Designing a Minibinder Against a Bacterial ASCH Domain-Containing Protein

The target is an ASCH domain-containing protein from bacteria, and the binder is a 94-residue minibinder.

Target sequence: MNLPRDEMAFRKQYQGLVLQRKLTTIFRPGNRIYPNWRGYKPGEVVTLRVIEKVGDDAKKIPPTFNDIKLKIKIAEIQVKNIEELSQKDFIGSSEDVQDITSLKQHLSHIYRKPISSYHKQLVTQITIAYLE

Starting binder sequence, the first current lead: GPELEDLTEAERDELMDENPEAQAIAAIVIIAADKGIATQETLTTLLSGFPGVQVEVDEDGVTVTLDPYRFFKEKPRFRDRRGERPRRLRLRLQ

This is the structural model for those sequences.
């Protein structure tokens, strides 16, 4: 049940922002630039998917996706040290991710790691453009 | 799928984020597949510089097997159910 390389998944809480085309800046942990694992190419067109129910990988329960599929372009993609992000970097991000502190909290929640595991670590900042 | 026994998807993501050598191996396979040169002979040659790495190419894709003592020794949670030997990493690419 692996997500295809040309798909990008968002949790359902972001569906409203996605449908309004308001979510344009997102962050992933580590280096997610192709050819790294789960990486994207600059300018690549991928399909945005929305997770209806988060699975449980340890129990072999896969996530489920709803019917939303949108074509998006990876307009910009950059790897940065999380501590070097500035206020400008969060323009277009979701309301729950507006500064370094809230980004660490977000990553800790999504990836189930202590907040401290993200101190001074790399993140990948992705700017998306909606094609439809 | 057939890779659940080795590592979960979250465990693979964590390994890739924290182990530069595993990331490099995966990147080599990904590039070779993208360029249409992911053959048994080519990948064996490209990965020959990594101790404890075996590659198998078949009609369904590429499987990379990592020596548990080399790649998981410092990560107790990647060990088997008894915690006595590291889990094998099997990367399945199509």
């Amino acid at each position: 049940m692996n997500l295809p390389r040309d798909e990008m998944a968002f949790r359902k809480q972001y569906q409203g922002l996605v449908l309004q085309r308001k979510l344009t800046t997102i962050f992933r942990p580590g280096n997610r630039i192709y050819p790294n694992w789960r990486g994207y190419k600059p300018g690549e067109v991928v399909t945005l998917r929305v997770i209806e129910k988060v699975g449980d990988d340890a129990k072999k329960i896969p996530p489920t996706f709803n019917d939303i599929k949108l074509k998006i372009k990876i307009a910009e993609i950059q790897v940065k040290n999380i501590e070097e992000l500035s206020q400008k970097d969060f323009i277009g991000s979701s309301e729950d991710v507006q500064d370094i502190t809230s980004l660490k909290q977000h990553l800790s929640h999504i990836y189930r790691k202590p907040i401290s595991s993200y101190h001074k670590q790399l993140v990948t900042q992705i700017t998306i453009a909606y094609l439809e | 799928g057939p890779e659940l026994e080795d590592l979960t998807e979250a465990e693979r993501d964590e390994l890739m984020d924290e182990n530069p050598e595993a990331q490099a191996i995966a990147a080599i396979v990904i590039i070779a597949a993208d360029k249409g040169i992911a053959t048994q002979e080519t990948l064996t040659t490209l990965l020959s510089g990594f101790p404890g790495v075996q590659v198998e190419v078949d009609e369904d894709g590429v499987t990379v097997t990592l020596d548990p003592y080399r790649f998981f020794k410092e990560k107790p949670r990647f060990r088997d159910r008894r915690g006595e030997r590291p889990r094998r990493l099997r990367l399945r690419l199509q």

Every structure described here was computed, and every verdict of better or worse binding was derived from scoring those predicted interfaces; nothing was measured in the laboratory.

The first variant carried two swaps, Q23H and L91F, and it ranked worse than the current lead, which stayed as it was. Gln23 sits on the binder's second helix, where it packed against the target's Asn36 and its side chain hydrogen-bonded to the backbone of the target's Trp37. Leu91, on the fourth strand, also rested on Trp37. The placement of the variant against the target was too uncertain for the new contacts of His23 and Phe91 to be read, so the contacts don't explain the result, and the two swaps can't be told apart.

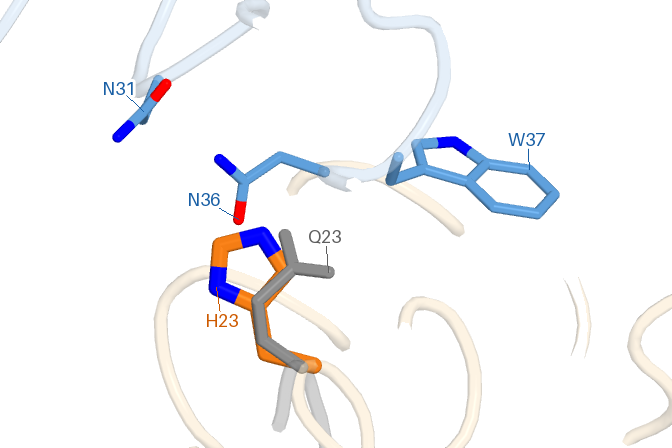
Close-up of Q23H, with the old side chain in gray, the new one in orange and the target's residues, including Asn36 and Trp37, in blue. In every panel, a dashed line is a polar contact in that particular model; the text follows the consensus of the predictions, so the two can differ.

The next variant combined A10I, R77L and R79W, and it ranked better than the current lead. Residue 10 lies on the binder's first helix. As alanine it offered only a backbone hydrogen bond to the target's Asp57; as isoleucine its side chain packed against Asp57 and Arg112. Residues 77 and 79, on the fourth helix, had no steady contact with the target before or after. Elsewhere, Thr8 of the binder gained packing on Lys60, while Glu9 and Asp13 both lost salt bridges to Arg38. The larger apolar side chain at position 10 may have helped by covering more of the target, but three swaps arrived together and none can be given the credit. All three were carried forward.

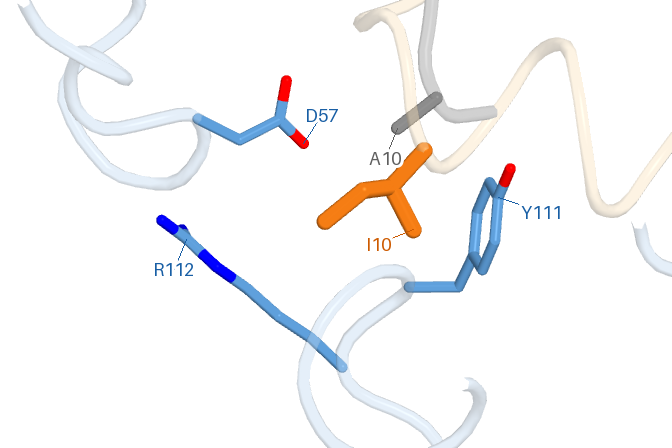
Close-up of A10I beside the target's Asp57, Tyr111 and Arg112.

R12Y and D17I were then tried together, and this variant came out behind in the prediction. Both positions are on the first helix. Arg12 had packed on the target's Trp37 while its side chain hydrogen-bonded to the backbone of Met1; Tyr12 kept the packing and lost the hydrogen bond. Asp17 had formed a salt bridge with the target's Arg32. Ile17 packed on Pro29 and Tyr118 instead, with a backbone-to-backbone hydrogen bond to His119. Binder residues Glu9 and Asp13 picked up salt bridges to Arg38 and Arg32, yet the balance was still unfavorable. Losing a negative charge near a basic residue is a plausible cause, though the pair was never separated. The current lead kept Arg12 and Asp17.

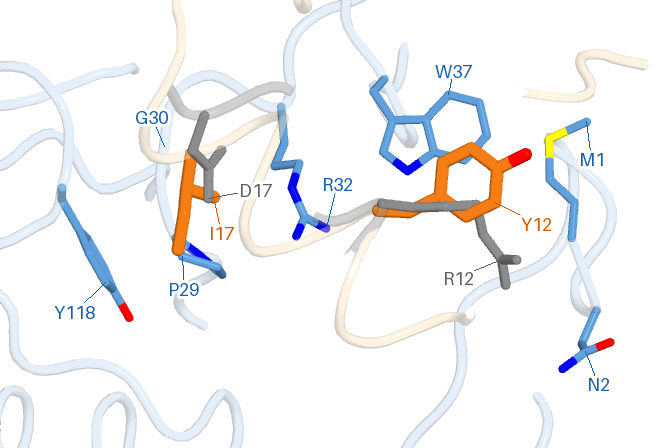
Close-up of R12Y and D17I, with the target's Arg32, Trp37 and Tyr118 among the residues drawn.

R12M, tried alone, was superior by the score and became the current lead. Met12 gave up the hydrogen bond to the backbone of Met1 but still packed on the target's Trp37. Around it, Glu9 of the binder gained packing on Trp37 and a salt bridge with Arg38, and Asp13 exchanged a hydrogen bond to Trp37 for a salt bridge with Arg32. Asp17 lost its own salt bridge with Arg32. Because this was a single swap, the predicted gain belongs to it. A likely reason is that a flexible, uncharged side chain suits the broad aromatic face of Trp37 better than a charged one.

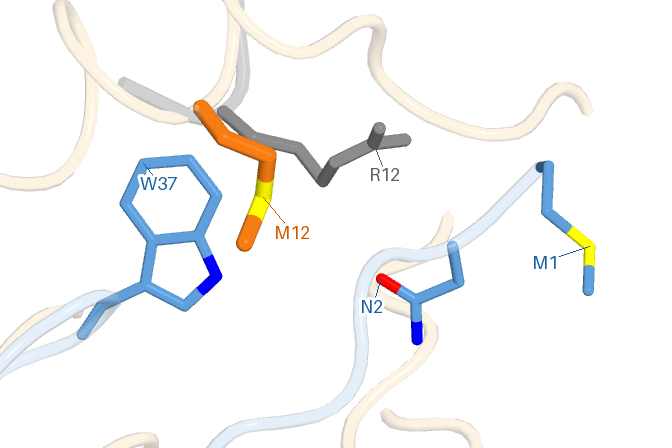
Close-up of R12M near the target's Trp37, Met1 and Asn2.

V64I left the ranking about where it was, and the swap was not kept. Residue 64 is on the binder's third strand, and neither valine nor isoleucine made steady contact with the target. The packing of Glu9 on Trp37 disappeared in this model, without a matching change in the score. Adding one small apolar group away from the interface would not be expected to do much.

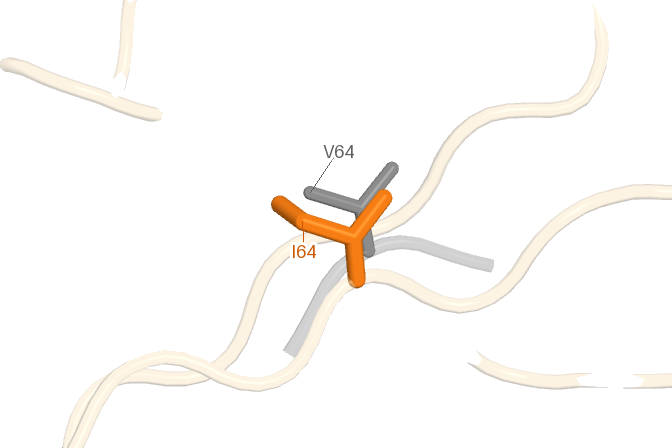
Close-up of V64I, where no target residue is close enough to be drawn.

With E9K and R92K together, the modelled interface deteriorated, so the current lead stood. Glu9, near the start of the first helix, had packed on the target's Trp37 and paired its negative charge with Arg38. Lys9 placed a positive charge close to that same arginine, leaving a backbone hydrogen bond to Asp57. Arg92, on the fourth strand, had only grazed Asn2, and Lys92 made no steady contact. Asp13 of the binder moved its salt bridge from Arg32 to Arg38 and lost its contacts with Tyr118. Repulsion between like charges at position 9 probably contributed, although R92K came along with it.

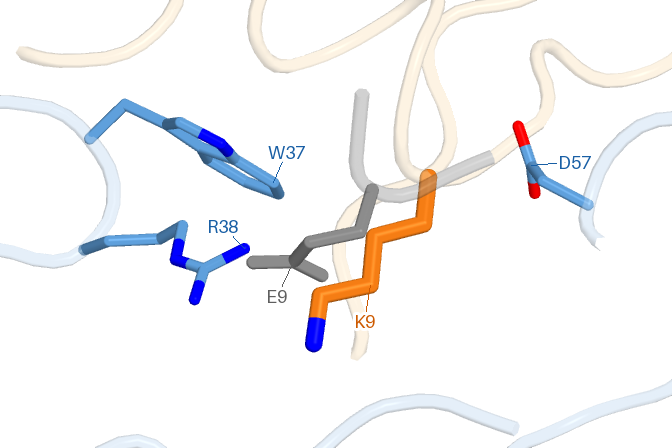
Close-up of E9K beside the target's Trp37, Arg38 and Asp57.

I10V scored about the same as the current lead, which kept its isoleucine. Ile10 had packed on the target's Arg112. Val10, slightly smaller, came only marginally close to Asp57, Ile110, Tyr111 and Arg112. Both side chains are apolar and branched, which may be why the prediction hardly distinguished them.

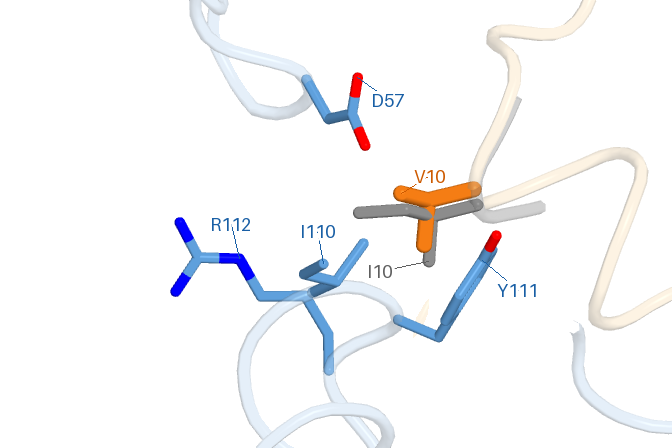
Close-up of I10V with the target's Asp57, Ile110, Tyr111 and Arg112.

D17G was predicted to weaken binding, and it was dropped. By this stage Asp17 formed a salt bridge with the target's Lys113, packed on Tyr118 and used its side chain to hydrogen-bond to the backbone of His119. Glycine has no side chain with which to do any of this, and only slight contact with Tyr118 and His119 remained. The neighboring Asp13 also lost its hydrogen bond and packing with Tyr118. The missing charge and side chain offer a simple explanation.

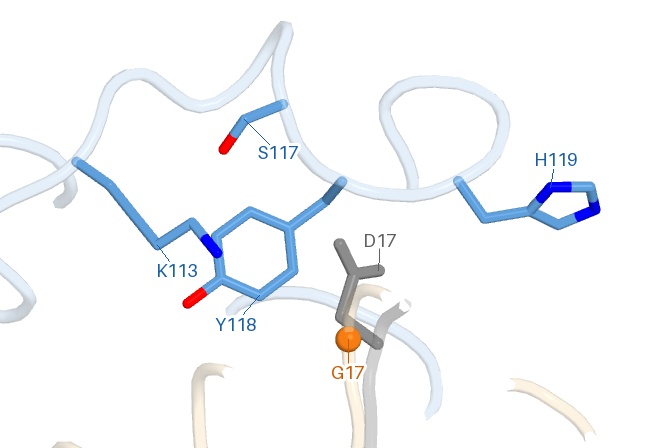
Close-up of D17G near the target's Lys113, Ser117, Tyr118 and His119.

E5D made no clear difference to the ranking, and Glu5 was retained. This residue is on the binder's first strand, where glutamate formed a salt bridge with the target's Lys60. Aspartate has the same charge on a shorter side chain, and it scarcely reached the lysine. The lost salt bridge appears to have mattered little to the computed result.

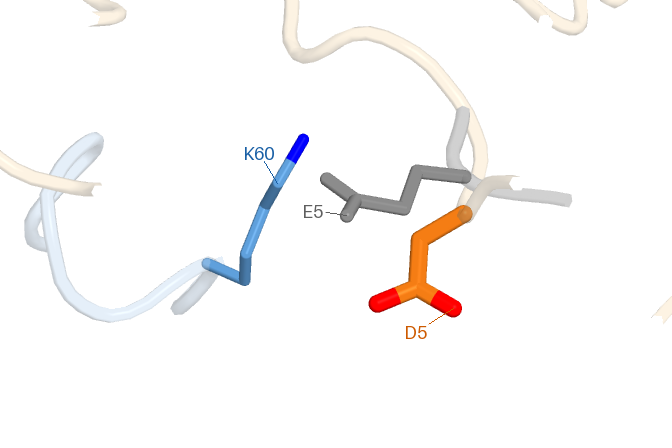
Close-up of E5D beside the target's Lys60.

A triple variant, I10M, D34E and Q94H, was inferior by the score, and the current lead was unchanged. Met10 packed on the target's Asp57 rather than Arg112. On the second helix, Glu34 kept everything Asp34 had: a hydrogen bond to Tyr34, packing on Tyr34 and a salt bridge with Lys41. Gln94, in the loop at the binder's end, had been only marginally close to Asn2, and His94 had no steady contact. Elsewhere Glu9 lost its packing on Trp37, and Asp13 exchanged its salt bridge with Arg32 for one with Arg38 while losing its hydrogen bond to Tyr118. The contacts don't show which swap was responsible.

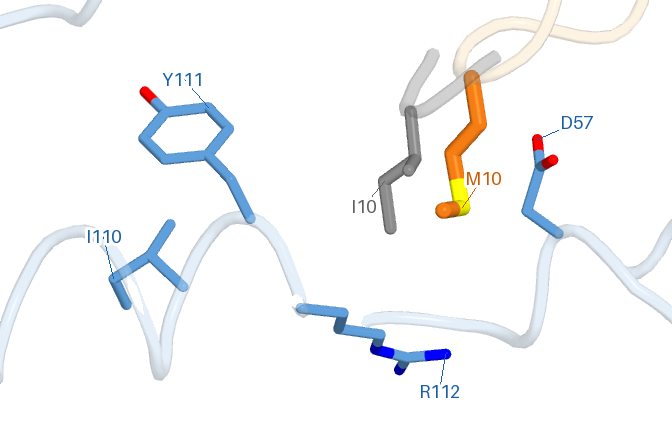
Close-up of I10M with the target's Asp57, Ile110, Tyr111 and Arg112.

E9P, D13E and E18D, all on the first helix, made a variant that ranked worse and was set aside. Pro9 lost both the packing on the target's Trp37 and the salt bridge with Arg38, and only skirted Asp57. Glu13 kept the salt bridge with Arg32, but the packing on Tyr111 and Tyr118 and the hydrogen bond to Tyr118 were gone. Asp18 no longer reached Lys113, which Glu18 had held in a salt bridge. Asp17 lost contacts with Tyr118 and His119 too. Proline carries no charge to pair with Arg38, a probable part of the decline, but the three swaps can't be ranked against one another.

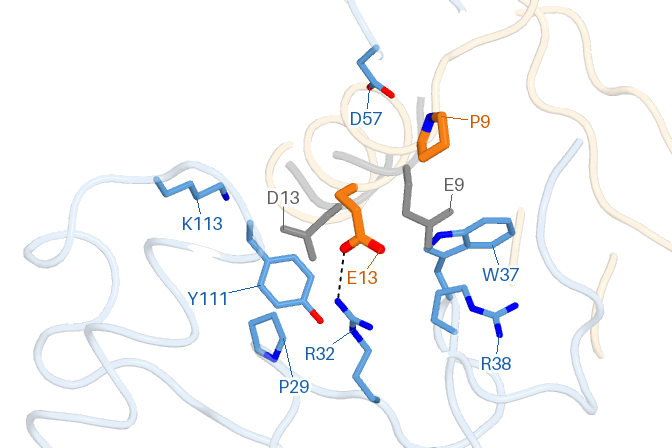
Close-up of E9P and D13E, with the target's Arg32, Trp37, Arg38 and Tyr111 among the residues drawn.

Q94K gave a result level with the current lead and was not adopted. Lys94 came slightly near the target's Pro4, where Gln94 had been slightly near Asn2. Its neighbor Arg92 gained packing on Pro4 and a side-chain hydrogen bond to the backbone of Asn2. These additions at the edge of the interface brought no visible benefit in the prediction.

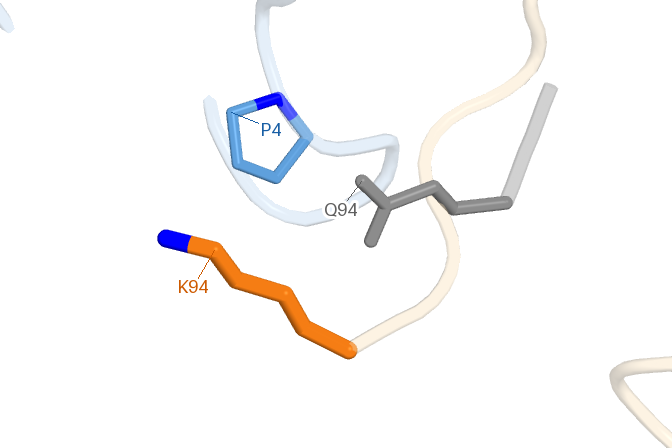
Close-up of Q94K near the target's Pro4, with the old binder laid onto the new pose.

I10D fell behind the current lead in the prediction, and Ile10 stayed. Asp10 packed on the target's Asp57 and made a backbone hydrogen bond to it, but it also set one negative charge close to another. Glu9 lost its packing on Trp37, and Asp13 moved its salt bridge from Arg32 to Arg38, losing its hydrogen bond to Tyr118. Here the swap was alone, so the loss is its own, and repulsion between the two aspartates is the likeliest reason.

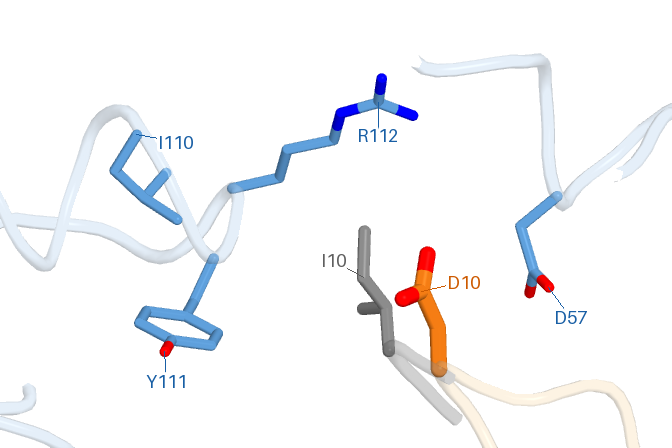
Close-up of I10D beside the target's Asp57, Ile110, Tyr111 and Arg112.

I31L and D34L, both on the second helix, were tried together and ranked far worse, leaving the current lead in place. Ile31 had packed on the target's Pro35. Asp34 had hydrogen-bonded to Tyr34, packed on it and formed a salt bridge with Lys41. The variant's position on the target was too uncertain for its new contacts to be trusted. Still, leucine at position 34 can't supply a negative charge for Lys41, which may account for some of the large drop.

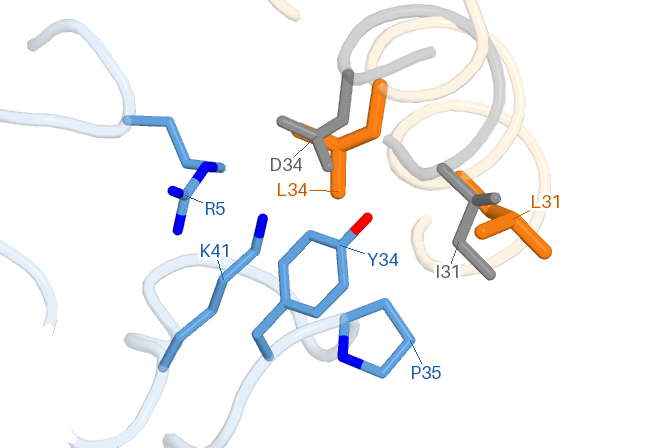
Close-up of I31L and D34L near the target's Tyr34, Pro35 and Lys41, with the variant laid onto the earlier design's pose.

E14K and K75P together were predicted to strengthen binding, and both entered the current lead. Residue 14, on the first helix, was only marginally close to the target's Lys113 both as glutamate and as lysine. Residue 75, in a loop, had no steady contact either way. The changes appeared elsewhere: Asp6 of the binder gained a backbone hydrogen bond to Lys60, Phe78 packed on Lys60, and Arg81 packed on Ala58. Nothing at the swapped positions explains the improvement, and a lysine near Lys113 would not have been an obvious choice on charge alone.

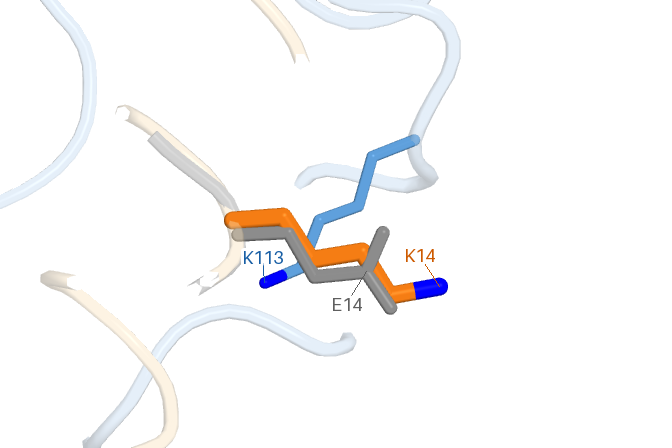
Close-up of E14K beside the target's Lys113.

M12L ranked worse, and the current lead held on to Met12. Leucine still packed on the target's Trp37, as methionine had. What disappeared lay farther off: Phe78 no longer packed on Lys60, and Arg81 lost both its packing on Ala58 and its side-chain hydrogen bond to that residue's backbone. Both side chains are apolar, so polarity can't be the explanation; the shorter, less flexible leucine may simply fit less well.

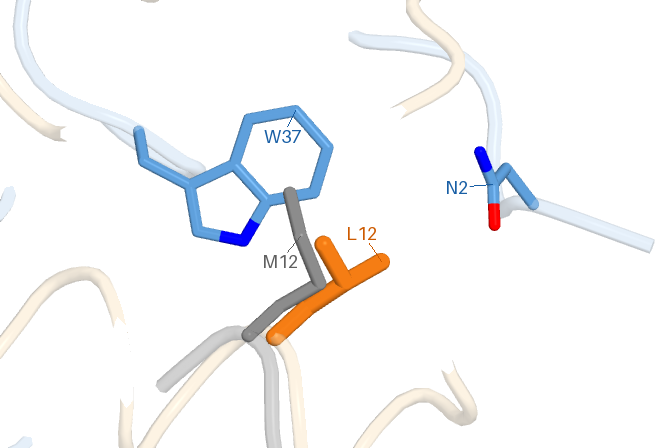
Close-up of M12L near the target's Trp37 and Asn2.

The pair D17S and R81A ranked far worse than the current lead and was rejected. Ser17 kept a hydrogen bond to the target's Lys113 but not the salt bridge, nor the contacts with Tyr118 and His119. Arg81, on the fourth helix, had packed on Ala58 and Lys59 and hydrogen-bonded through its side chain to the backbone of Ala58; Ala81 touched nothing steadily. The whole binder shifted on the target, and Glu9 and Glu18 lost their salt bridges with Arg38 and Lys113. Two anchoring side chains were cut back at once, so the large loss can't be divided between them.

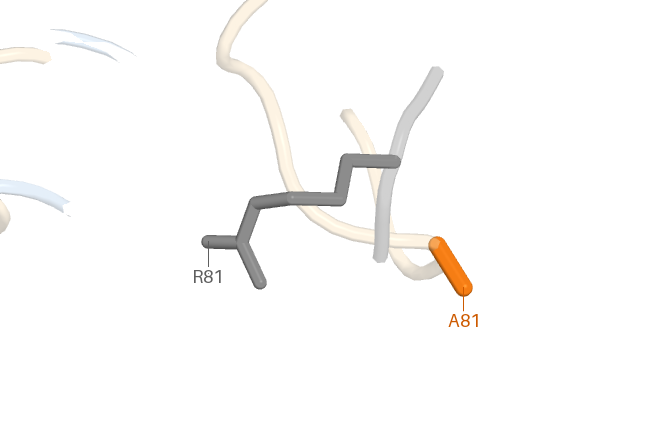
Close-up of R81A with the old binder laid onto the new pose, where no target residue is close enough to be drawn.

D17Q, a single swap, was inferior by the score and was not kept. Gln17 hydrogen-bonded to the target's Lys113 and packed on Pro29, but the salt bridge, the packing on Tyr118 and the hydrogen bond to the backbone of His119 were lost. Arg81 also let go of Ala58. Glutamine is polar but uncharged, which suggests that the negative charge of aspartate is important here.

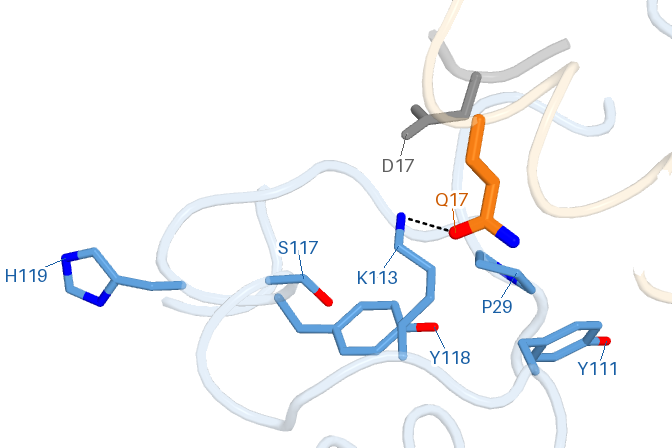
Close-up of D17Q with the target's Pro29, Lys113, Tyr118 and His119 among the residues drawn.

The overall best was therefore the variant that introduced E14K and K75P, which also carried A10I, R77L, R79W and R12M. It ranked far better than the starting design, with a confidently predicted interface.

Final binder sequence: GPELEDLTEIEMDKLMDENPEAQAIAAIVIIAADKGIATQETLTTLLSGFPGVQVEVDEDGVTVTLDPYRFFKEPPLFWDRRGERPRRLRLRLQ

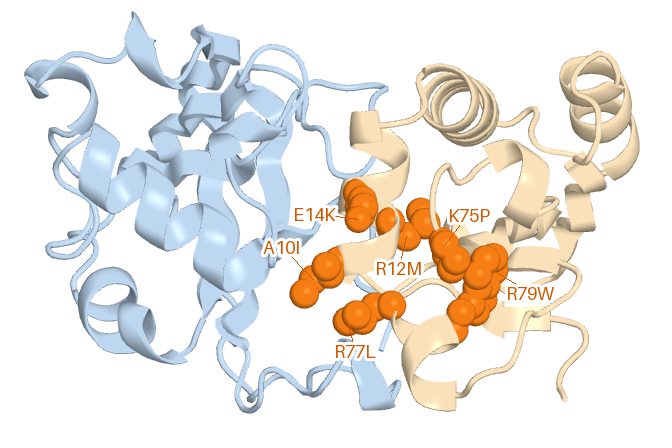
The whole final complex, with the target in pale blue, the binder in pale orange and the side chains that differ from the start as orange spheres.

What this target wants, as far as the predictions show, is a first helix that presents acids to its basic residues and an apolar side chain to Trp37. Position 17 gave the most consistent lesson: aspartate was favored, since glycine and glutamine each ranked worse alone, and isoleucine and serine did so in company. Position 12 favored methionine over both arginine and leucine in single swaps. Position 10 favored a branched apolar residue, with isoleucine and valine about equal and aspartate, facing the target's Asp57, best avoided.

Other advice is less certain because swaps came together. Glu9 and Asp13 are worth keeping for Arg38 and Arg32, and lysine or proline at position 9 looks unwise. On the second helix, Ile31 and Asp34 serve Pro35, Tyr34 and Lys41, and replacing both with leucine was heavily penalized. Gln23 and Arg81 also appear worth preserving, though neither was tested alone. The benefit of E14K with K75P, and of the swaps at 77 and 79, remains unassigned. Positions 5, 64 and 94 tolerated the single swaps tried, so the predictions favor spending effort elsewhere: keep the acids opposite the target's arginines and lysines, keep Trp37 covered, and avoid placing like charges together.